Reshaping a nanobody against a DUF2000 domain-containing protein

The target was a DUF2000 domain-containing protein of unclassified origin, and the chain shown may be just one domain of it.

Target sequence: MSTKSVIIVDGSLPTGLKANTAAVLAFSLGKACPELVGPPVRCVDGTELPGITTTPLPILESASPALAALHGEAAAGGLTVFCFTDSALNSRHYDDYIATCAETASAEMTFHGVLVHGPRKAVNRLCGGFPLLR

The binder was a 118-residue nanobody that began as: QVQLVESGGGLVQAGGSLRLSCAASGSTSGISYLGWYRQAPGKQRDFLAVIYRNGNTKYADSVKGRFTISRDNAKNTAYLQMNSLKVEDTAVYYCAALTFRDRPKEYWGQGTQVTVSS

In silico complex, binder last:
């Protein structure tokens, strides 16, 4: 069964933060699923370029309440899920992020981005109705 | 399909209270949240409050302490209790629901007018 990865970002963020949120989530996916990064490629003149993702990463948009619901549904369904929250957005260093999360109940989190990865059908069921990021 | 019908809007004096209701009908078993938004003329739609399937709630900062969302599971109805109303709370108030049946789908009610007079 084929797999799919989809990123949904908070549409209310400024453009740069939308882009950064998607990039950070893709970073987590790349570590967790390194097989999604392809081999190096060769140009016609022999120049070699490092590998990139083997699969498209559609970036969709939604609002924070829907992202929280999506995160809960994806986790309950046993899918691979990564999130970017206000705790992360407001931290300058990873140690700040760790400290803030330790003081935050999961019910209090504000989600700004979610990446869902897993079987194509399950991912489409959870993510397929959100609009593309404009 | 899910249908949402808002009620409880109307005219109220500043400092007063209103309780809005959002009755959900149709295929309601898949609702992940019910929420409230509002839109004043010429402005974008603002998030106010949400109640999730597990009972958790979240509020916009602008209404914390004044508004309370709740749910009656037997009636498939969400409520927004609005206290200490201000003229700037004047808007059309919308109920929204999110489902994950075949895909994520967002449903909206038709809106109910709330007018706060000085």
């Amino acid at each position: 069964m084929s797999t799919k990865s989809v990123i949904i970002v908070d549409g209310s963020l400024p453009t740069g933060l939308k882009a950064n949120t998607a990039a950070v989530l893709a970073f987590s996916l790349g570590k967790a699923c390194p097989e999604l990064v392809g081999p190096p490629v060769r140009c016609v003149d022999g120049t070699e370029l490092p590998g990139i993702t083997t699969t498209p990463l559609p970036i969709l948009e939604s609002a924070s309440p829907a992202l929280a619901a999506l995160h809960g549904e994806a986790a309950a369904g046993g899918l691979t899920v990564f999130c970017f929250t206000d705790s992360a957005l407001n931290s300058r260093h990873y140690d700040d992020y760790i400290a803030t999360c330790a003081e935050t109940a999961s019910a209090e989190m504000t989600f700004h981005g979610v990446l869902v990865h897993g079987p194509r059908k399950a991912v489409n069921r959870l993510c397929g109705g959100f609009p593309l990021l404009r | 399909q899910v249908q949402l019908v808002e009620s409880g809007g109307g005219l109220v004096q500043a400092g007063g209270s209103l309780r809005l209701s959002c009755a959900a009908s149709g295929s309601t078993s898949g609702i992940s949240y019910l929420g409230w938004y509002r839109q004043a003329p010429g402005k974008q739609r603002d998030f106010l409050a949400v109640i999730y399937r597990n009972g958790n709630t979240k509020y916009a900062d602008s209404v914390k302490g004044r508004f309370t969302i709740s749910r009656d599971n037997a009636k498939n109805t969400a409520y927004l209790q609005m206290n200490s109303l201000k003229v700037e709370d004047t808007a059309v108030y919308y109920c929204a629901a999110l489902t994950f049946r075949d895909r994520p789908k967002e449903y909206w009610g038709q809106g109910t007018q709330v007018t706060v007079s000085s």

The site on the target comprised a helical stretch from P65 to E73, a patch from A107 to T110, and a segment from N124 to F130 where a helix runs into a loop. Residues are numbered sequentially along each chain, not by an antibody scheme. All structures and outcomes here came from computation rather than measurement. Each variant was made from, and compared with, the best design so far, called the working design.

The first mutation was F100L, in the binder's CDR3 loop. F100 lay against target A69, L70, E73 and L126, and its backbone hydrogen-bonded to target R125. With F100L in place, the target was predicted to be engaged far worse than by the working design. The variant could not be placed reliably on the target. Leucine is also hydrophobic, but it probably could not span the two helices as a broad, flat ring did.

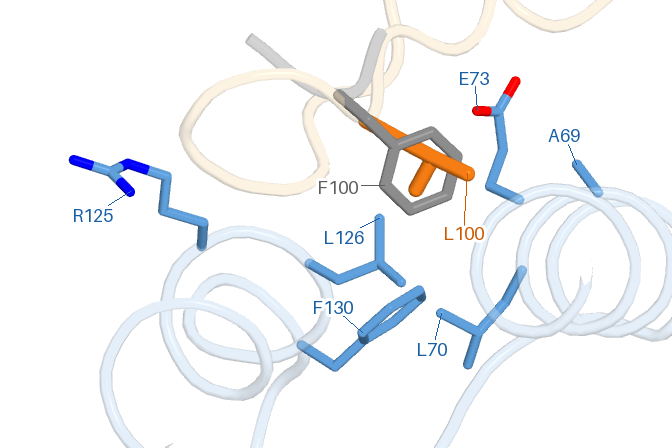
F100L is shown with target A69, L70, E73 and L126, with the old side chain gray, the new one orange and target residues blue. Here and below, any dashes link polar atoms that lie close in one sampled model; the discussion ignores those that don't recur across predictions.

R53H changed a CDR2 arginine that formed a salt bridge with target E73. Under this variant, the modelled interaction was strongly disfavoured, and no dependable binding position emerged. Histidine is shorter than arginine and mostly uncharged at neutral pH, so it was probably a poor partner for the glutamate.

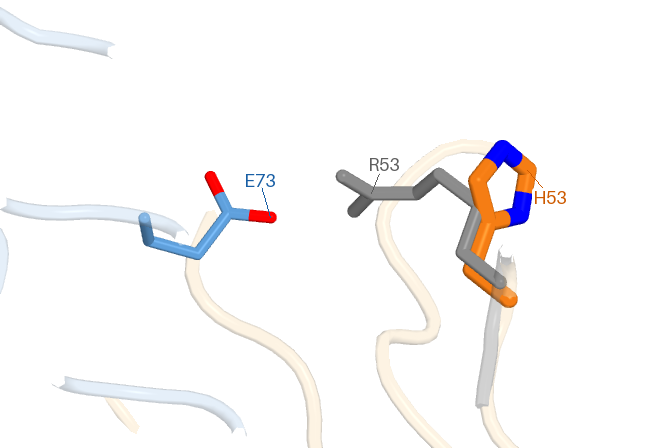
R53H is shown with target E73.

Y52V altered the neighbouring binder tyrosine, which hydrogen-bonded to the backbone of target P65 and rested against P65, A68 and A69. Introducing Y52V was predicted to lower binding sharply, and the geometry of the complex became uncertain. Valine has no hydroxyl and little reach, so it likely gave up both the bond and much of the packing.

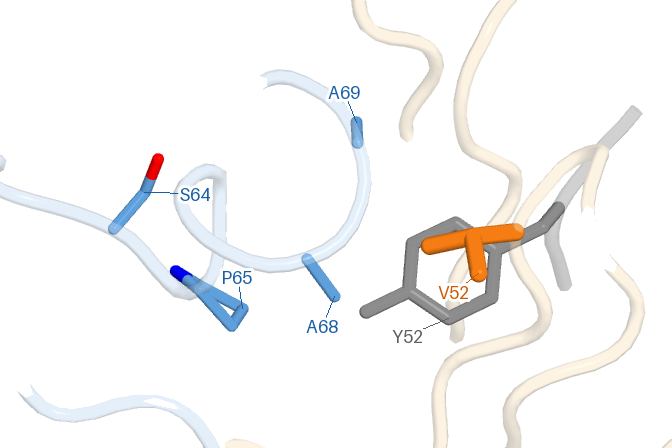
Y52V is shown with target S64, P65, A68 and A69.

The next variant combined R53N, L98Y, D102E and P104V. Binder R53 paired with target E73, L98 touched target A66, D102 grazed target N124 and R125, and P104 lay along the target from L126 to F130. With these mutations in place, predicted engagement was far worse, with no convincing arrangement of the two proteins. Losing the salt bridge was a plausible cause, but the four effects could not be separated.

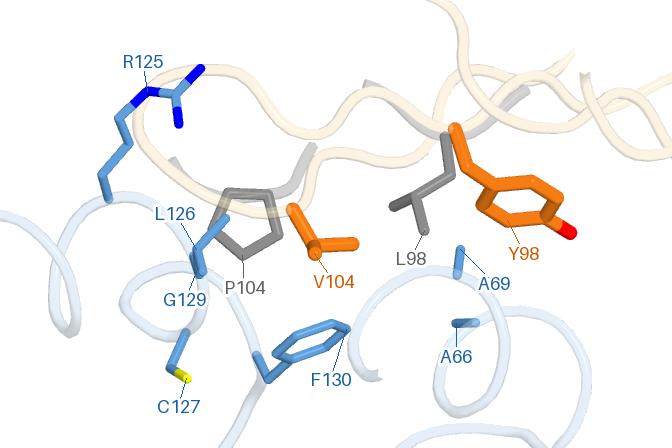
P104V and L98Y are shown with target A66, A69, L126, C127, G129 and F130.

D102P changed only the CDR3 aspartate that brushed target N124 and R125. Under this variant, the computed interaction was heavily disfavoured, and the binder had no clear placement. Such faint contacts did not explain the loss. Proline restricts the backbone and removes its amide hydrogen, so it may have distorted the loop.

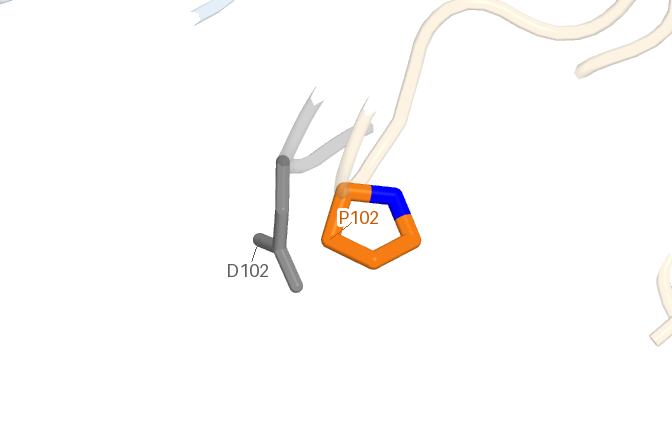
D102P is shown with no target residue near enough to be drawn.

R103G removed the next side chain along CDR3, which only skimmed target N124, R125 and G129. Introducing R103G was predicted to raise binding, and this variant became the working design. G103 made a backbone-to-backbone hydrogen bond with target R125. Elsewhere, binder S32 gained packing against target E73, while binder P104 lost its packing against target L126 and G128. Glycine can adopt backbone angles that other residues resist, which may have let the loop settle into the new bond.

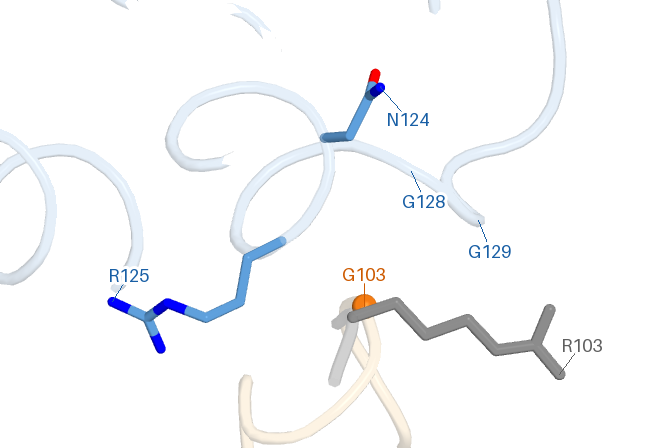
R103G is shown with target N124, R125, G128 and G129.

F100S returned to the binder phenylalanine, which now touched target F130 as well as A69, L70, E73 and L126, and kept its backbone bond to R125. With F100S in place, the target was expected to be engaged far worse than by the working design. No trustworthy complex emerged. A small polar serine presumably left this largely hydrophobic patch uncovered, consistent with the need for a broad side chain suggested by F100L.

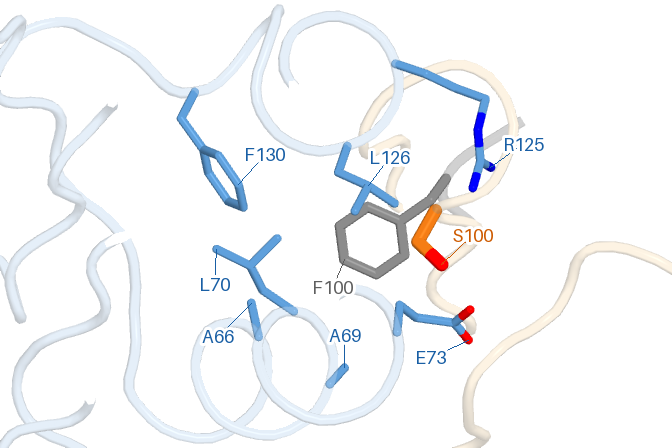
F100S is shown with target A69, L70, E73, L126 and F130.

S32G removed a CDR1 side chain that both hydrogen-bonded to target E73 and pressed against it. Under this variant, the predicted interaction was strongly disfavoured, and the binder's position was left in doubt. The serine hydroxyl probably helped binder R53 satisfy the glutamate, although extra loop flexibility from glycine could also have contributed.

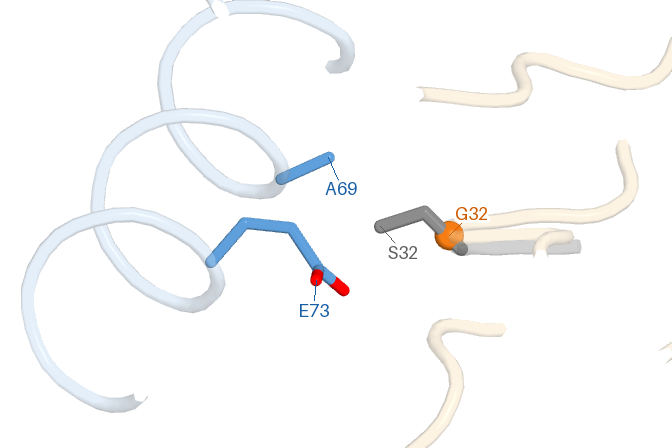
S32G is shown with target A69 and E73.

Y33M replaced the adjacent CDR1 tyrosine, which at this stage rested on target P65 and A69. Introducing Y33M raised predicted binding, so it joined R103G in the working design. M33 lay against target P65 and A66. The tyrosine had made no hydrogen bond to the target, and a flexible, nonpolar methionine may have fitted this proline and alanine surface more easily.

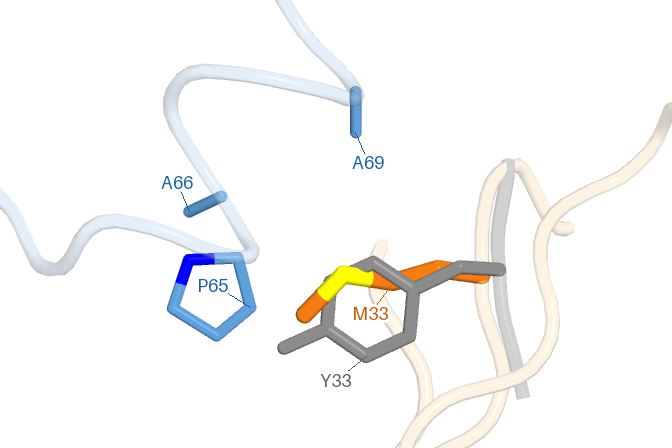
Y33M is shown with target P65, A66 and A69.

S32E, Y52D, D102N and P104A came together. Binder S32 bonded to target E73, Y52 covered target P65, A68 and A69, D102 lightly touched target R125, and P104 met target C127, G129 and F130. With this set in place, modelled engagement was far worse, and no new contacts could be assigned with confidence. An added negative charge beside E73 and the loss of the tyrosine ring were both plausible causes, though this variant isolated neither.

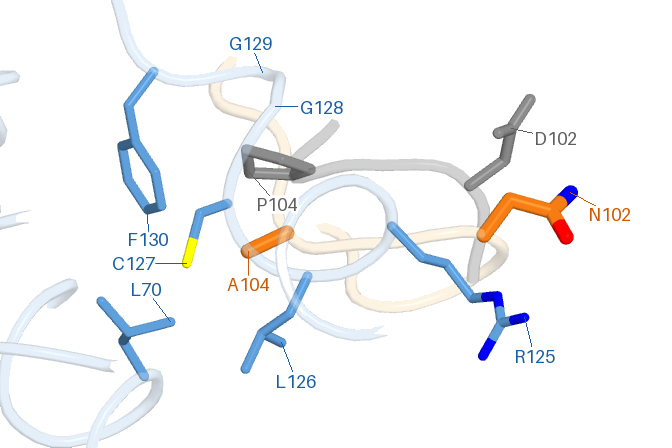
P104A and D102N are shown with target L70 and R125 through F130.

Another variant carried S32F, M33L, F100M and P104N. Binder S32 bonded to target E73, and M33 touched target P65 and A66. In CDR3, F100 sat among target A69, L70, E73, L126 and F130, while P104 met target C127, G129 and F130. Under this variant, the computed interaction was greatly disfavoured, with no reliable structure for the complex. Positions 32 and 100 had each been sensitive on their own, which made them suspects without clearing the other two.

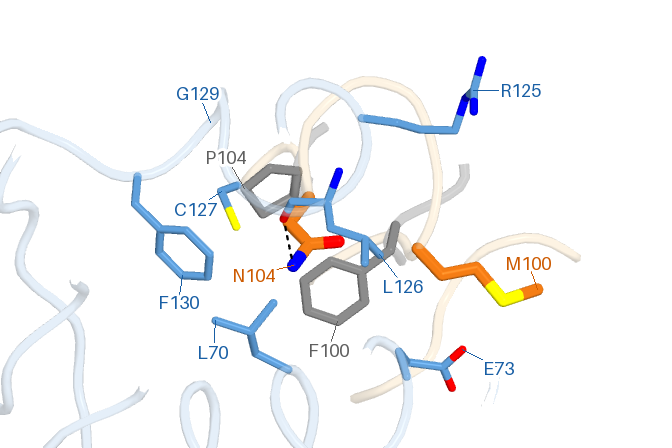
F100M and P104N are shown with target L70, E73, L126, C127, G129 and F130.

Y52I, N56M, F100I and D102G were then combined. Binder Y52 lay on target P65, A68 and A69, N56 touched target A107, F100 covered the target patch around L70 and L126, and D102 grazed target R125. Introducing these mutations was predicted to lower binding steeply, and the binding geometry was unresolved. Trading two aromatic rings for smaller, branched isoleucines may have cost too much packing, but no single mutation could be blamed.

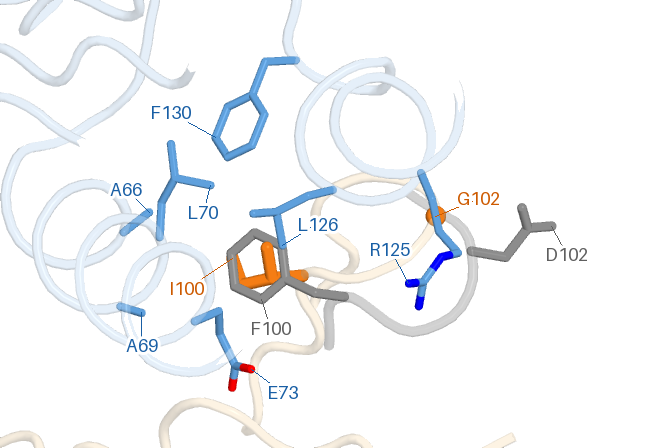
F100I and D102G are shown with target A69, L70, E73, R125, L126 and F130.

L98I, R101L, D102E and P104K all fell in CDR3. Binder L98 touched target A66, R101 and D102 only brushed target R125, and P104 lay against target C127, G129 and F130. With these mutations in place, the target was predicted to be engaged better than by the working design, and all four were carried forward.

I98 still touched target A66, and L101 and E102 remained at the fringe of target R125. K104 rested on target G129 and F130 and made a backbone-to-backbone hydrogen bond with G128, while binder M33 lost its contact with target A66. Unlike proline, lysine has a backbone amide hydrogen and a freer main chain, either of which might have allowed the new bond. The gain nevertheless belonged to the set as a whole.

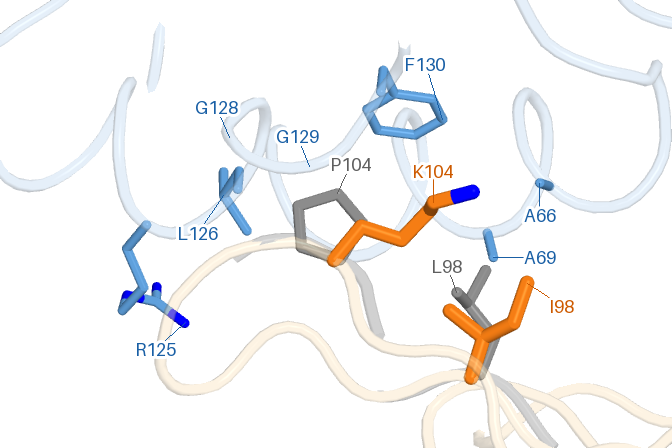
P104K and L98I are shown with target A66, G128, G129 and F130.

R53D reversed the charge of the binder arginine that paired with target E73. Under this variant, the predicted interaction was disfavoured, and the mutation was not kept. D53 placed a negative charge close to E73, so an attraction had probably become a repulsion.

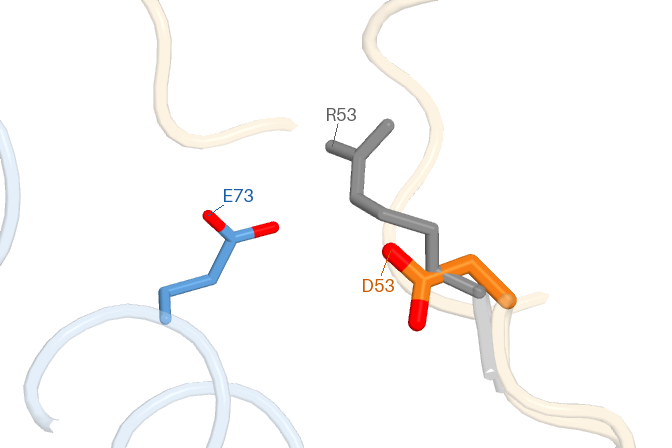
R53D is shown with target E73.

R53H was tried again on the updated working design, where binder R53 still formed its salt bridge with target E73. Introducing R53H was predicted to lower binding greatly. H53 made no consistent contact with the target, again suggesting that this position needed a long, positive side chain. The contacts did not explain why histidine fared worse than aspartate.

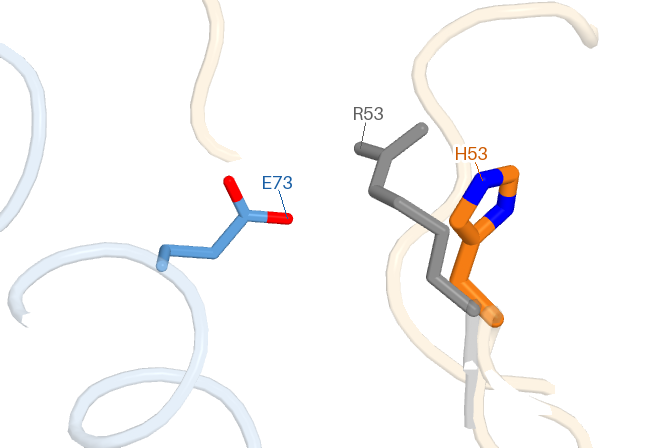
R53H is shown beside target E73.

The best design overall carried Y33M, L98I, R101L, D102E, R103G and P104K. Its predicted binding was far better than that of the starting design, although confidence in the modelled interface was only moderate.

Final sequence: QVQLVESGGGLVQAGGSLRLSCAASGSTSGISMLGWYRQAPGKQRDFLAVIYRNGNTKYADSVKGRFTISRDNAKNTAYLQMNSLKVEDTAVYYCAAITFLEGKKEYWGQGTQVTVSS

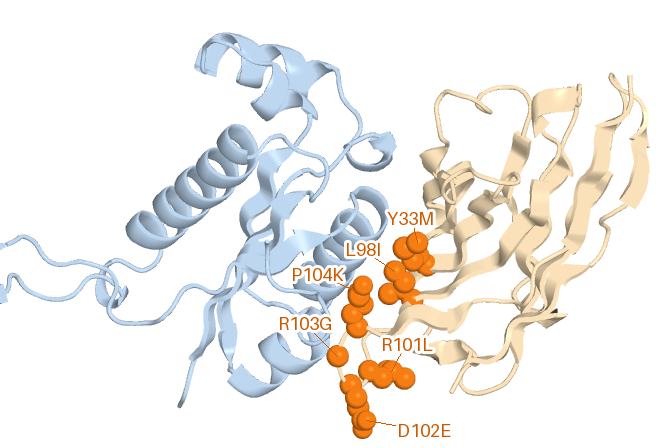
The whole final complex is shown with the target pale blue, the binder pale orange and the side chains that differ from the start as orange spheres.

Taken together, the predictions favoured a binder that met target E73 with both a small hydrogen-bonding side chain, S32, and a long positive one, R53. They also favoured two aromatic residues in the binder, Y52 over target P65, A68 and A69, and F100 bridging target L70, L126 and F130. Nonpolar M33 and I98 suited the target's proline and alanine surface. Binder F47 touched target P65, N56 touched target A107, and K58 hydrogen-bonded to target E108, M109 and T110, but none of these three was tested alone.

Along target R125 to F130, the predictions favoured a CDR3 able to make main-chain hydrogen bonds, with glycine at 103 and, as part of a combined change, lysine at 104. The changes they argued against in the binder were proline at 102, loss of the serine at 32, a neutral or acidic residue at 53, and smaller, nonaromatic side chains at 52 or 100.